Biochemist: The target is a bacterial cupin domain-containing protein, and the site combines a strand with largely greasy helices. How does a nanobody satisfy both polar backbone and hydrocarbon?

Target: MTSAYMQYPTGLDFCPLLEGLERDHCQCPHWGYVIEGSIRVNYEDGTEEVVGAGEIYYWPSGHTVFVEEAVKMVEFSPHDQMSQVLAHVVGKL

Starting nanobody: QVQLVESGGGLVQAGGSLRLSCTASGYILNFYRMAWYRQAPGKERELVAAIYLDGTTDYADSVKGRFTISRDNTKNTVSLQMDSLKPEDTAVYYCNAELSGYNGKMRMYFWGQGTQVTVSS

Computed backbone of the complex, before any changes:
């Protein structure tokens, strides 16, 4: 497991950053906690949820995210899957 | 895979030296900032030293002149040379790495598991 602390700005859209991955979504599951702000997750089946400050989340395989209000959050992910997704995302920045 | 692995901790007498090393295994990610933090029993984790991609460094006042941070970007390695060690330096030392994108607005932070440094008087 990899643990990370993230700060993402309002309006950050991961859809273009995830293009080229399997079905253009993050296939790495995430467990986490939002400290501040809010983040919207969209799933391959078209459903969505918003996770706000003080909330725990689990995002299974097949998701994208959009930052509605600048977030501070802690996230745990499988090391190998997260490493691959991170390398892909960084390459698009 | 991306994993921060610390080494170089141990037991040393006061006045001695140790060199800590931390390598990010897996993909080379050119971290914006790599740093060492420490945590002594019963105390909060504190910054010891940081080094940025451009070579800029920052040190806690308590270690200035005694500790030197350096990095090798081709190996994603950060090192901490610790000289003139004192019993007060006894702590678990943690490697930390920061990725930064979108002009510093997107940030991710990763932590190693820690390495024990014990300085006997």
């Amino acid at each position: 497991m990899t643990s990370a602390y993230m700060q993402y700005p309002t309006g950050l859209d991961f859809c273009p950053l995830l293009e080229g991955l399997e079905r253009d979504h993050c296939q790495c599951p995430h467990w986490g906690y939002v400290i501040e702000g809010s983040i919207r997750v969209n799933y391959e089946d078209g459903t969505e949820e918003v996770v706000g400050a003080g909330e725990i989340y689990y995002w299974p395989s097949g998701h994208t995210v959009f930052v509605e209000e600048a977030v501070k959050m802690v996230e745990f992910s499988p090391h190998d899957q997260m490493s691959q997704v991170l390398a892909h995302v960084v390459g698009k920045l | 895979q991306v994993q921060l692995v610390e080494s170089g901790g141990g037991l040393v007498q006061a006045g001695g030296s140790l060199r800590l090393s931390c390598t990010a295994s897996g993909y080379i990610l050119n971290f914006y900032r790599m740093a060492w933090y420490r945590q002594a029993p019963g105390k909060e984790r504190e910054l010891v030293a940081a080094i940025y991609l451009d070579g800029t460094t920052d040190y806690a006042d308590s270690v200035k002149g005694r500790f030197t941070i350096s990095r090798d970007n081709t190996k994603n390695t950060v090192s901490l040379q610790m000289d003139s060690l004192k019993p007060e330096d006894t702590a678990v030392y943690y490697c930390n790495a920061e990725l930064s994108g979108y002009n510093g607005k997107m940030r991710m932070y990763f932590w190693g598991q820690g390495t024990q440094v014990t300085v006997s008087s």

Structural biologist: Every structure and binding outcome here is computed, not measured. Numbering is sequential along each chain, with no antibody scheme. Initially, the binder's CDR3 pairs with the target strand through backbone hydrogen bonds, Arg107 to target Gln7 and Tyr109 to target Tyr5. Between and beside them, binder Met106, Met108 and Phe110 supply hydrophobic contact. Each design edits the binder and is compared with the parent, the best so far.

Biochemist: Will the target be bound less tightly after Arg107→Tyr and Tyr109→Trp?

Structural biologist: Yes, far less tightly, the prediction says, with no reliable placement. These are the strand-pairing positions, and bulkier rings may disturb that pairing.

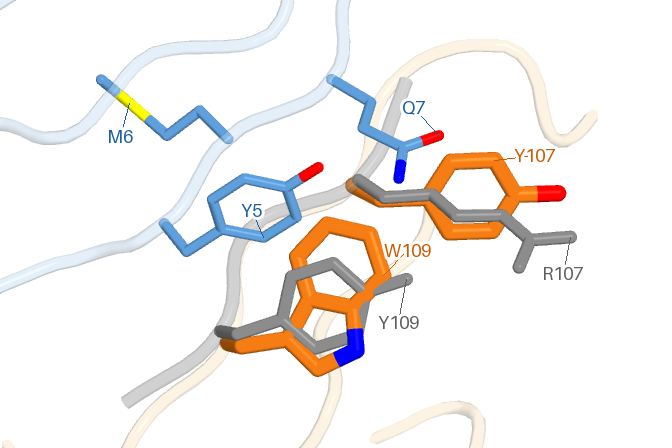
Arg107→Tyr and Tyr109→Trp by target Tyr5, Met6 and Gln7, with old side chains gray, new ones orange and the target blue. In every panel, a dashed line is a polar contact in that particular model; the text counts only contacts that most of the models share.

Biochemist: Would Lys105→Tyr, Met106→Tyr and Tyr109→His, all in CDR3, make a stronger or weaker candidate?

Structural biologist: Much weaker, as modelled, and the binding geometry becomes uncertain. Met106 nestles among target Tyr8, Leu12, Phe14 and Leu93, where a rigid, polar-tipped ring may fit badly. The other edits could also disturb contact with target Pro9 and Tyr5.

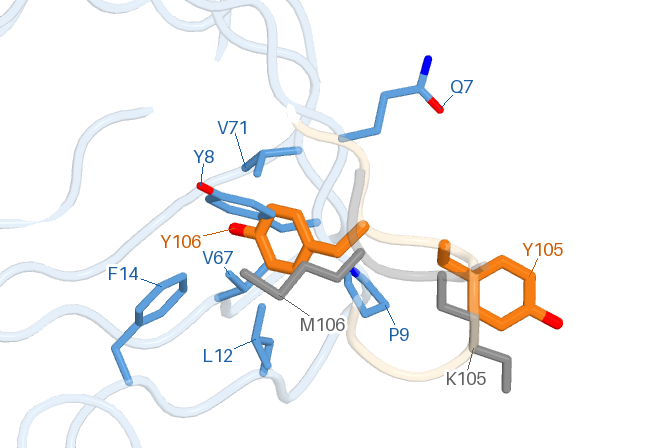
Lys105→Tyr and Met106→Tyr overlaid on the parent's pose, near target Tyr8, Pro9 and Leu12.

Biochemist: With Gly101→Ile and Phe110→Pro in CDR3, is the complex more or less stable?

Structural biologist: Less stable, by prediction, without a dependable pose. Gly101 only grazes target Leu93, but Phe110 covers target Thr2, Ala4 and Leu86. Proline removes that aromatic surface and suits strands poorly.

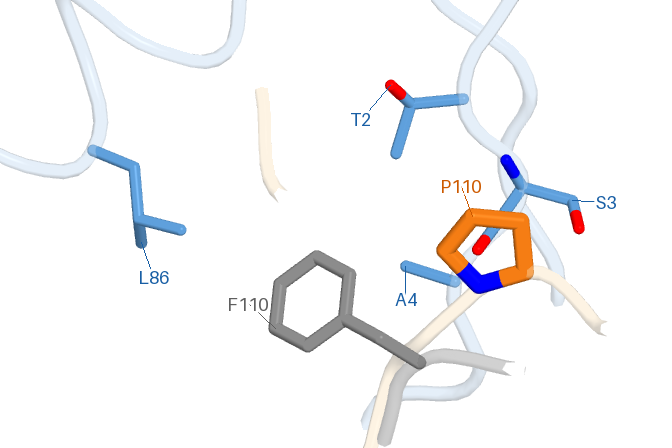
Phe110→Pro overlaid on the parent's pose, near target Thr2, Ala4 and Leu86.

Biochemist: Do Tyr109→Leu and Phe110→Ile improve, impair or maintain binding?

Structural biologist: They likely impair it, and the modelled arrangement is doubtful. Both are hydrophobic, but may not replace the flat rings lying against target Tyr5 and Leu86, respectively.

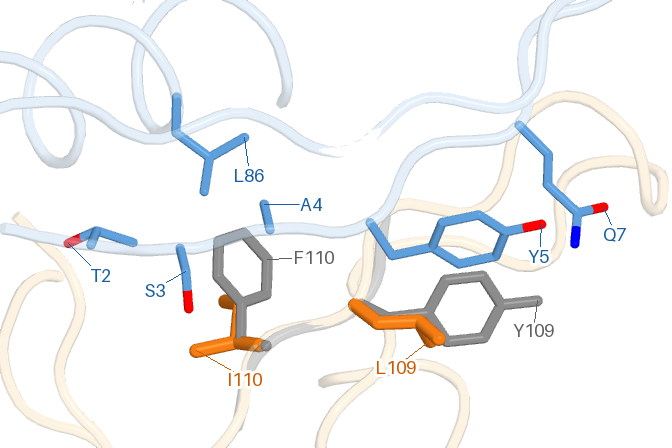
Tyr109→Leu and Phe110→Ile overlaid on the parent's pose, near target Ala4, Tyr5 and Leu86.

Biochemist: What do Met106→Phe, Met108→Tyr and Phe110→Trp do to the complex's strength?

Structural biologist: They are predicted to weaken it, leaving its geometry unsettled. Met108 fits among target Met6, Tyr8 and Leu86. Enlarging it and both hydrophobic neighbours plausibly overfills the interface.

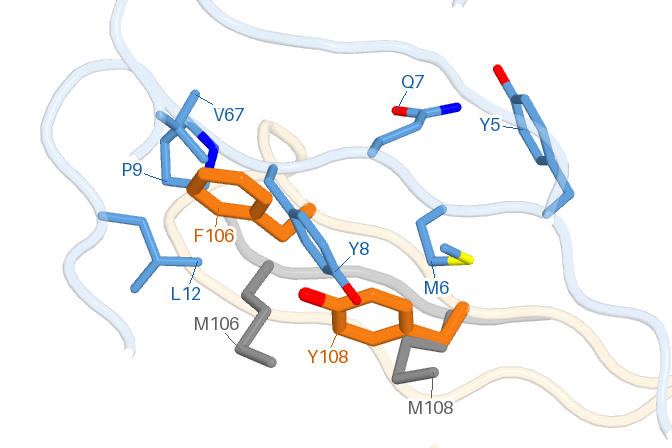
Met106→Phe and Met108→Tyr overlaid on the parent's pose, near target Met6, Tyr8 and Leu12.

Biochemist: Are Lys105→Leu and Tyr109→Phe beneficial, detrimental or neutral?

Structural biologist: Beneficial in the prediction, so this becomes the parent. Leu105 still meets target Pro9. Phe109 keeps the backbone bond to target Tyr5 and lies against Tyr5 and Gln7, suggesting the hydroxyl is dispensable. Binder Leu29 also reaches target Ala87. Neither edit can be credited alone.

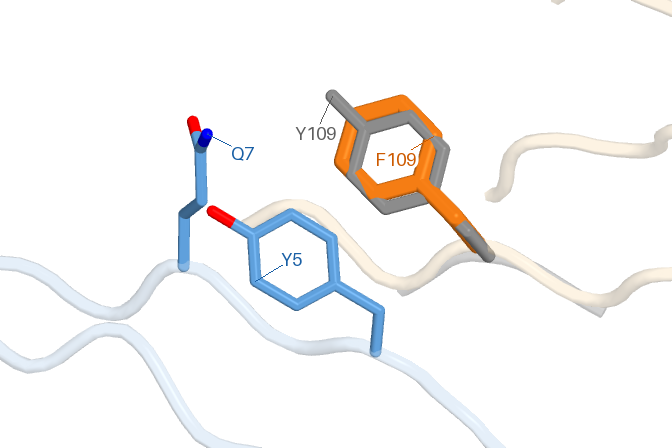
Tyr109→Phe beside target Tyr5 and Gln7.

Biochemist: Is the target held less tightly after Tyr102→Lys, Met108→Phe and Phe109→Tyr?

Structural biologist: Yes, a large predicted loss, with no trustworthy pose. Tyr102, in CDR3, covers target Leu12 and Leu93, a poor setting for a charge. A ring at 108 may crowd the strand, while the edit at 109 simply restores the starting residue.

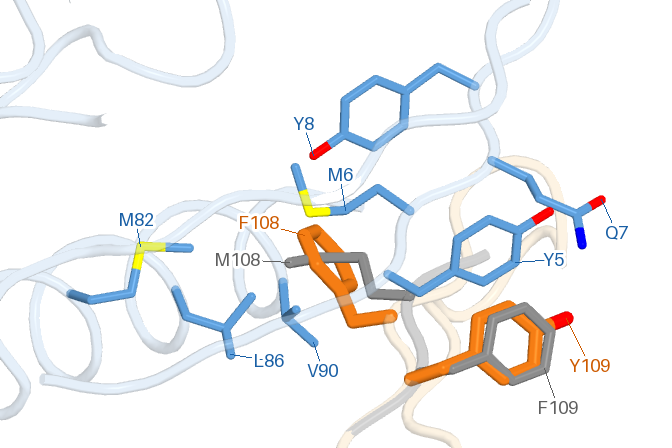
Met108→Phe and Phe109→Tyr near target Tyr5, Met6, Tyr8 and Leu86.

Biochemist: Stronger or weaker with Tyr102→Phe, Leu105→Val and Arg107→Lys?

Structural biologist: Far weaker, it seems, and the prediction cannot place the binder firmly. This parent's Arg107 makes an additional hydrogen bond to target Gln7, which lysine may not reproduce. Shorter valine may also miss target Pro9, but the culprit is unclear.

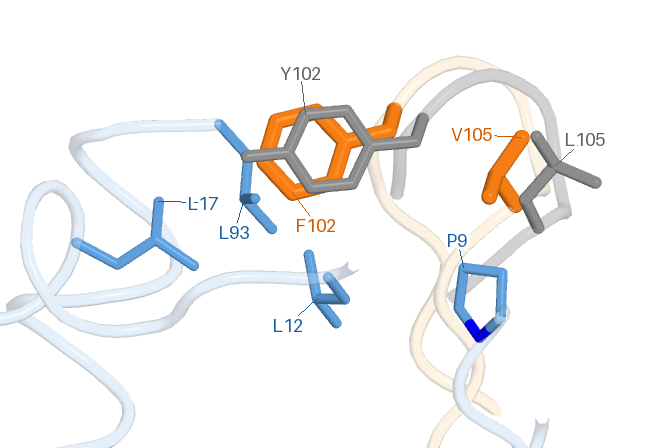
Tyr102→Phe and Leu105→Val near target Pro9, Leu12 and Leu93.

Biochemist: If Asn30→Lys, Phe31→Tyr and Arg33→Ala go into CDR1, is the complex more or less stable?

Structural biologist: More stable, as computed, and all three carry forward. None of the old residues touches the target steadily; of the new ones, only Tyr31 does, at target Val90. Binder Tyr27 trades target Gln84 and Ala87 for Leu86, which binder Leu29 releases. Binder Leu99 gains target Leu93, and binder Met106 gains target Leu17. The binder appears to reseat on the helices, perhaps through indirect effects.

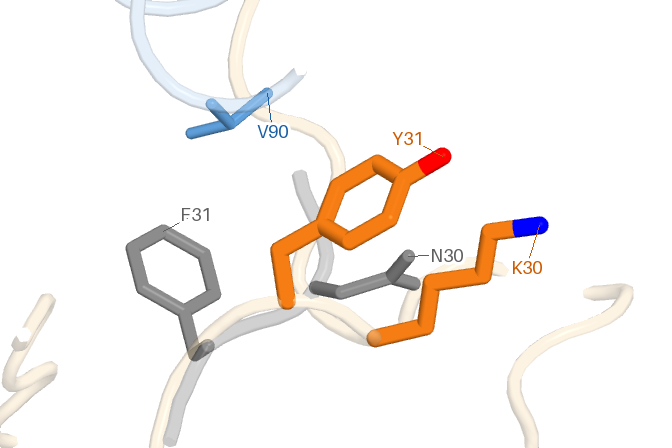
Asn30→Lys and Phe31→Tyr near target Val90, with the old binder overlaid on the new pose.

Biochemist: What is your estimate for Leu99→Phe and Leu105→Pro in CDR3?

Structural biologist: They likely impair binding severely, with no settled pose. Leu99 sits against target Val90 and Leu93, where phenylalanine may be too large. Proline could distort the backbone just before the paired strand.

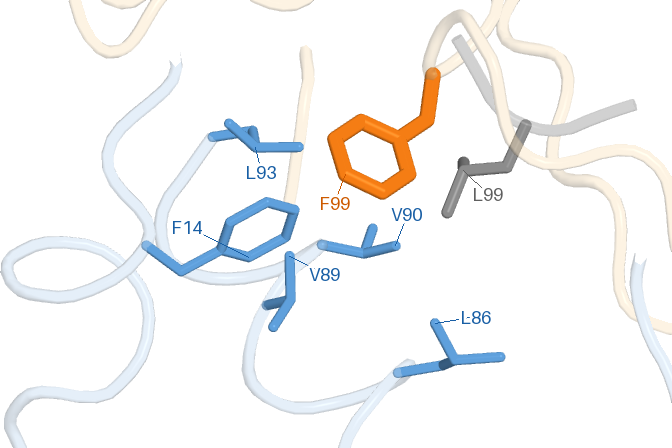
Leu99→Phe near target Leu86, Val90 and Leu93.

Biochemist: What do Tyr27→Lys in CDR1 and Arg107→Lys do to the complex?

Structural biologist: They weaken it greatly in the model. Lys107 keeps the backbone bond to target Gln7. But Tyr27 spans target His79, Ser83 and Leu86, whereas Lys27 merely brushes target Ala87. Binder Gln3, Ser25 and Tyr31 lose their holds on target Thr2, His79 and Val90, respectively. Despite some new CDR3 contacts, that flank loosens, plausibly for want of the ring.

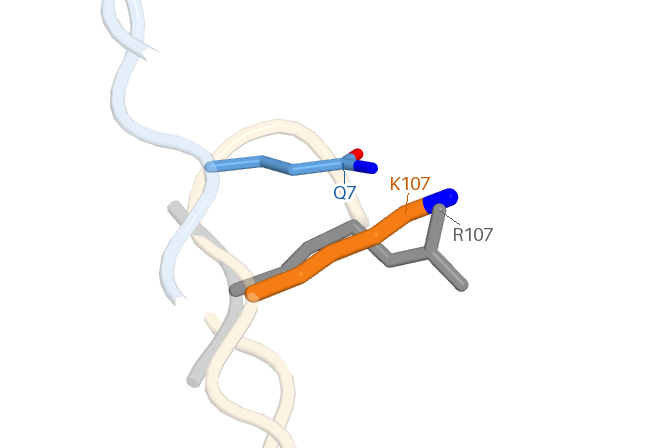
Arg107→Lys beside target Gln7.

Biochemist: Which label fits Gly26→Ala in CDR1 with Gly101→Ile?

Structural biologist: Strongly detrimental, by prediction, and the pose is unreliable. These glycines only skim target Ser83 and Leu93, so lost contact explains little. The loops may need glycine's small size or backbone freedom.

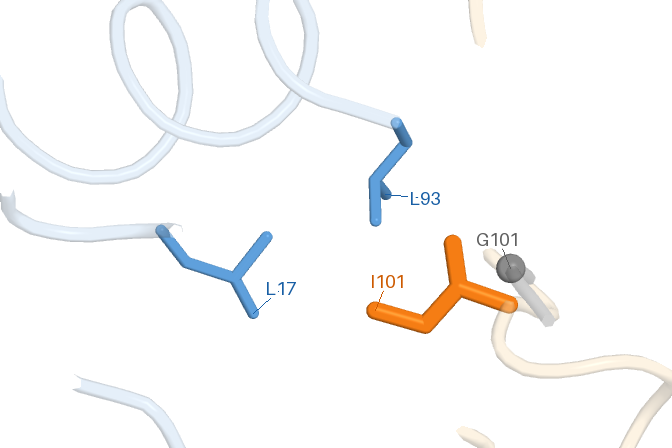
Gly101→Ile overlaid on the parent's pose, near target Leu17 and Leu93.

Biochemist: Will binding be looser after Ser100→Asp and Arg107→Leu in CDR3?

Structural biologist: Yes, much looser as modelled, with no convincing placement. Ser100 lies at the edge of target Leu93, which offers a carboxylate little, and leucine has no polar group for target Gln7.

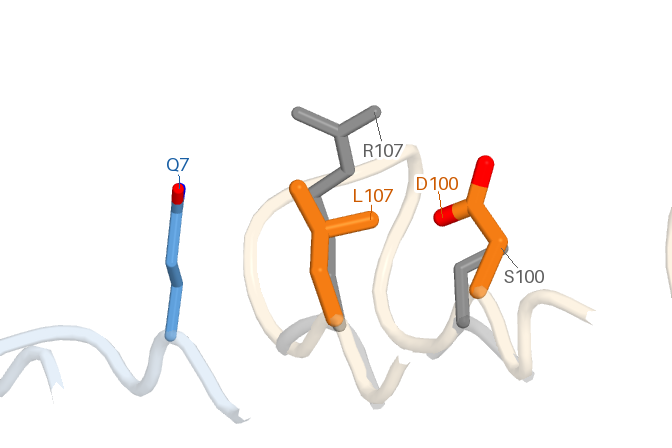
Ser100→Asp and Arg107→Leu, with target Gln7.

Biochemist: Do Gly26→Leu, Tyr102→Trp and Met106→Val give a stronger or weaker candidate?

Structural biologist: Far weaker, the prediction suggests. Leu26 now rests on target Ser83, and binder Gln1 bonds to target Met1. However, Trp102 loses target Leu17, Val106 gives up target Phe14 and Leu17 while gaining Leu93, and binder Tyr31 leaves target Val90. Valine may be too short for this hydrophobic patch.

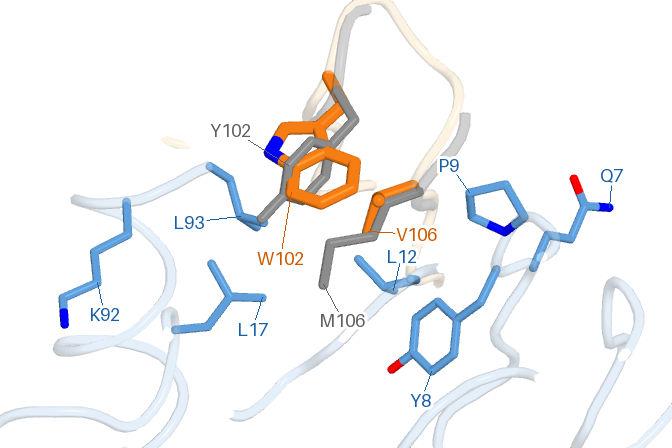
Tyr102→Trp and Met106→Val near target Tyr8, Leu12, Leu17 and Leu93.

Biochemist: More or less stable with Leu99→Phe and Arg107→Ile?

Structural biologist: Much less stable, as computed, and of uncertain geometry. Crowding at target Val90 and Leu93 is again possible, as is a mismatch between isoleucine and target Gln7. Isoleucine's liking for strands does not rescue the pair.

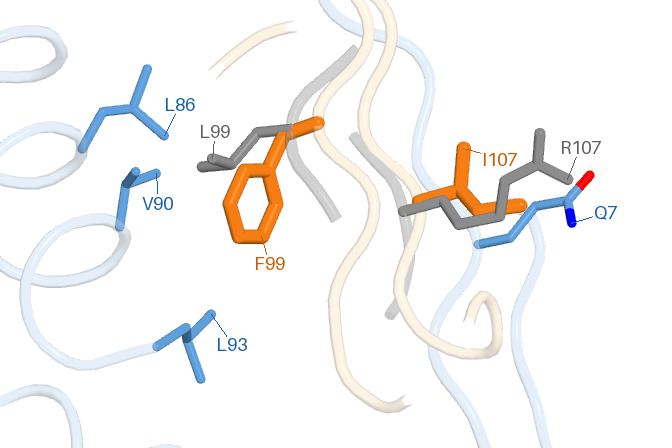
Leu99→Phe and Arg107→Ile near target Gln7, Val90 and Leu93.

Biochemist: Do Tyr31→Asn and Arg107→Tyr improve, impair or maintain binding?

Structural biologist: They likely impair it badly, and no firm pose emerges. Small, polar asparagine is a poor partner for target Val90. The design also gives up arginine beside target Gln7, so either edit could be responsible.

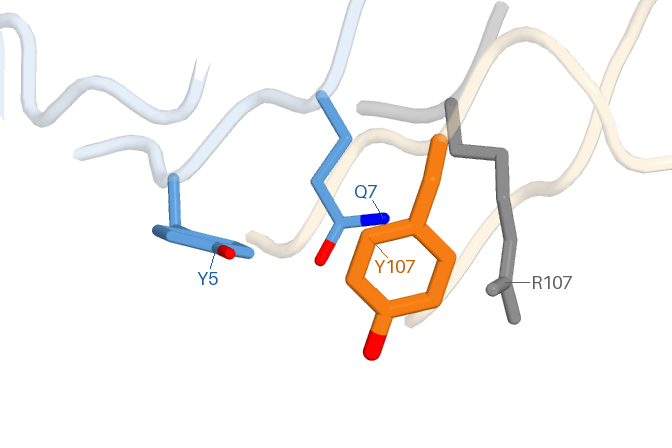
Arg107→Tyr beside target Tyr5 and Gln7.

Biochemist: How do Tyr27→Asn and Gly101→Pro affect the complex's strength?

Structural biologist: The model has them weakening it. Pro101 meets target Leu93 more fully, and binder Val2, Leu29 and Leu99 gain helix contacts. Yet Asn27 makes no steady contact, and binder Gln3, Ser25 and Tyr31 let go, just as with Lys27. That repetition suggests Tyr27 organizes this flank.

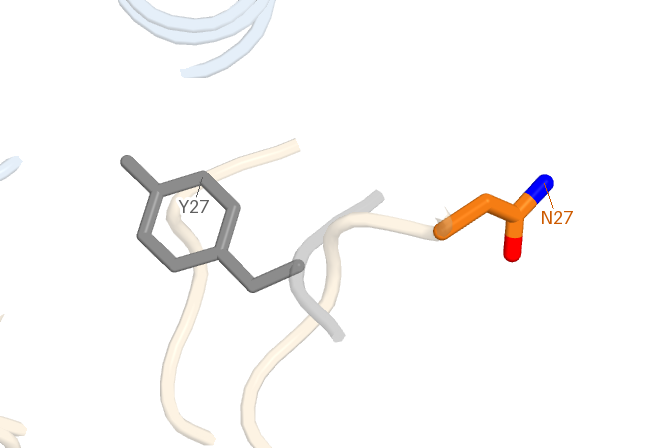
Tyr27→Asn, with the old binder overlaid on the new pose and no target residue close enough to draw.

Biochemist: Beneficial, detrimental or neutral: Met34→Val in CDR1 with Leu105→Arg?

Structural biologist: Predicted beneficial, making this the parent. Arg105 keeps the contact with target Pro9, presumably through its hydrocarbon stem, so charge is tolerated here. Binder Arg107 regains its additional hydrogen bond to target Gln7. Position 34 has no steady target contact before or after, so any contribution is probably indirect.

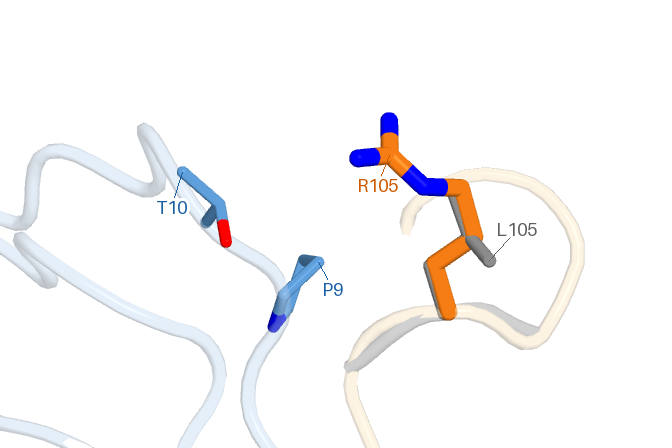
Leu105→Arg beside target Pro9 and Thr10.

Biochemist: Is the target bound less tightly after Ser100→Thr and Arg105→Tyr?

Structural biologist: Yes, far less tightly in the prediction. Thr100 still grazes target Leu93 and Tyr105 still meets target Pro9, so the contacts do not explain the loss.

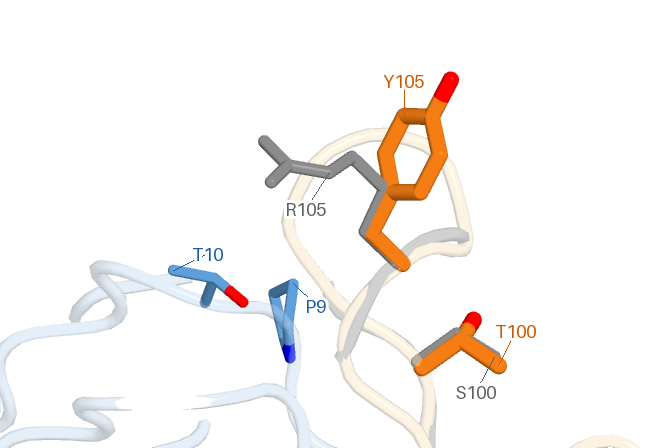
Ser100→Thr and Arg105→Tyr, with target Pro9 and Thr10.

Biochemist: Which design comes out best overall?

Structural biologist: The one carrying Asn30→Lys, Phe31→Tyr, Arg33→Ala, Met34→Val, Lys105→Arg and Tyr109→Phe. It is predicted to bind far better than the start, with a confidently modelled interface.

Final nanobody: QVQLVESGGGLVQAGGSLRLSCTASGYILKYYAVAWYRQAPGKERELVAAIYLDGTTDYADSVKGRFTISRDNTKNTVSLQMDSLKPEDTAVYYCNAELSGYNGRMRMFFWGQGTQVTVSS

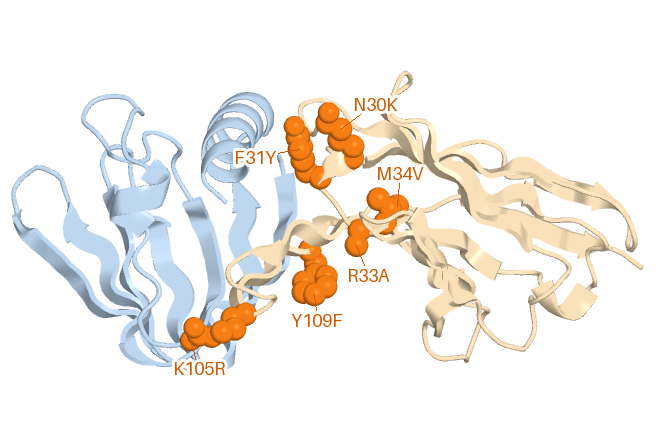
The final complex, target pale blue and binder pale orange, with side chains that differ from the start as orange spheres.

Biochemist: So what does this target want from a binder?

Structural biologist: The predictions favor a CDR3 strand paired with target Tyr5 and Gln7, using arginine at binder position 107 and a phenyl ring at 109. Around these, they favor flexible methionines at 106 and 108 for the hydrophobic surface around target Tyr8, and Phe110 against target Ala4 and Leu86. Binder Arg105 suits target Pro9.

Toward the helices, they favor binder Tyr27 on target Ser83 and Leu86, binder Tyr31 and Leu99 on target Val90, and binder Tyr102 across target Leu12, Leu17 and Leu93. Framework Gln3 and Ser25 add hydrogen bonds at the edge.

They disfavor rings at binder positions 99, 105, 106 and 108, losing the rings at 27 and 110, replacing Arg107, and altering Gly26, Ser100 or Gly101. Because every design combines edits, these preferences are inferences, firmest where a pattern repeats.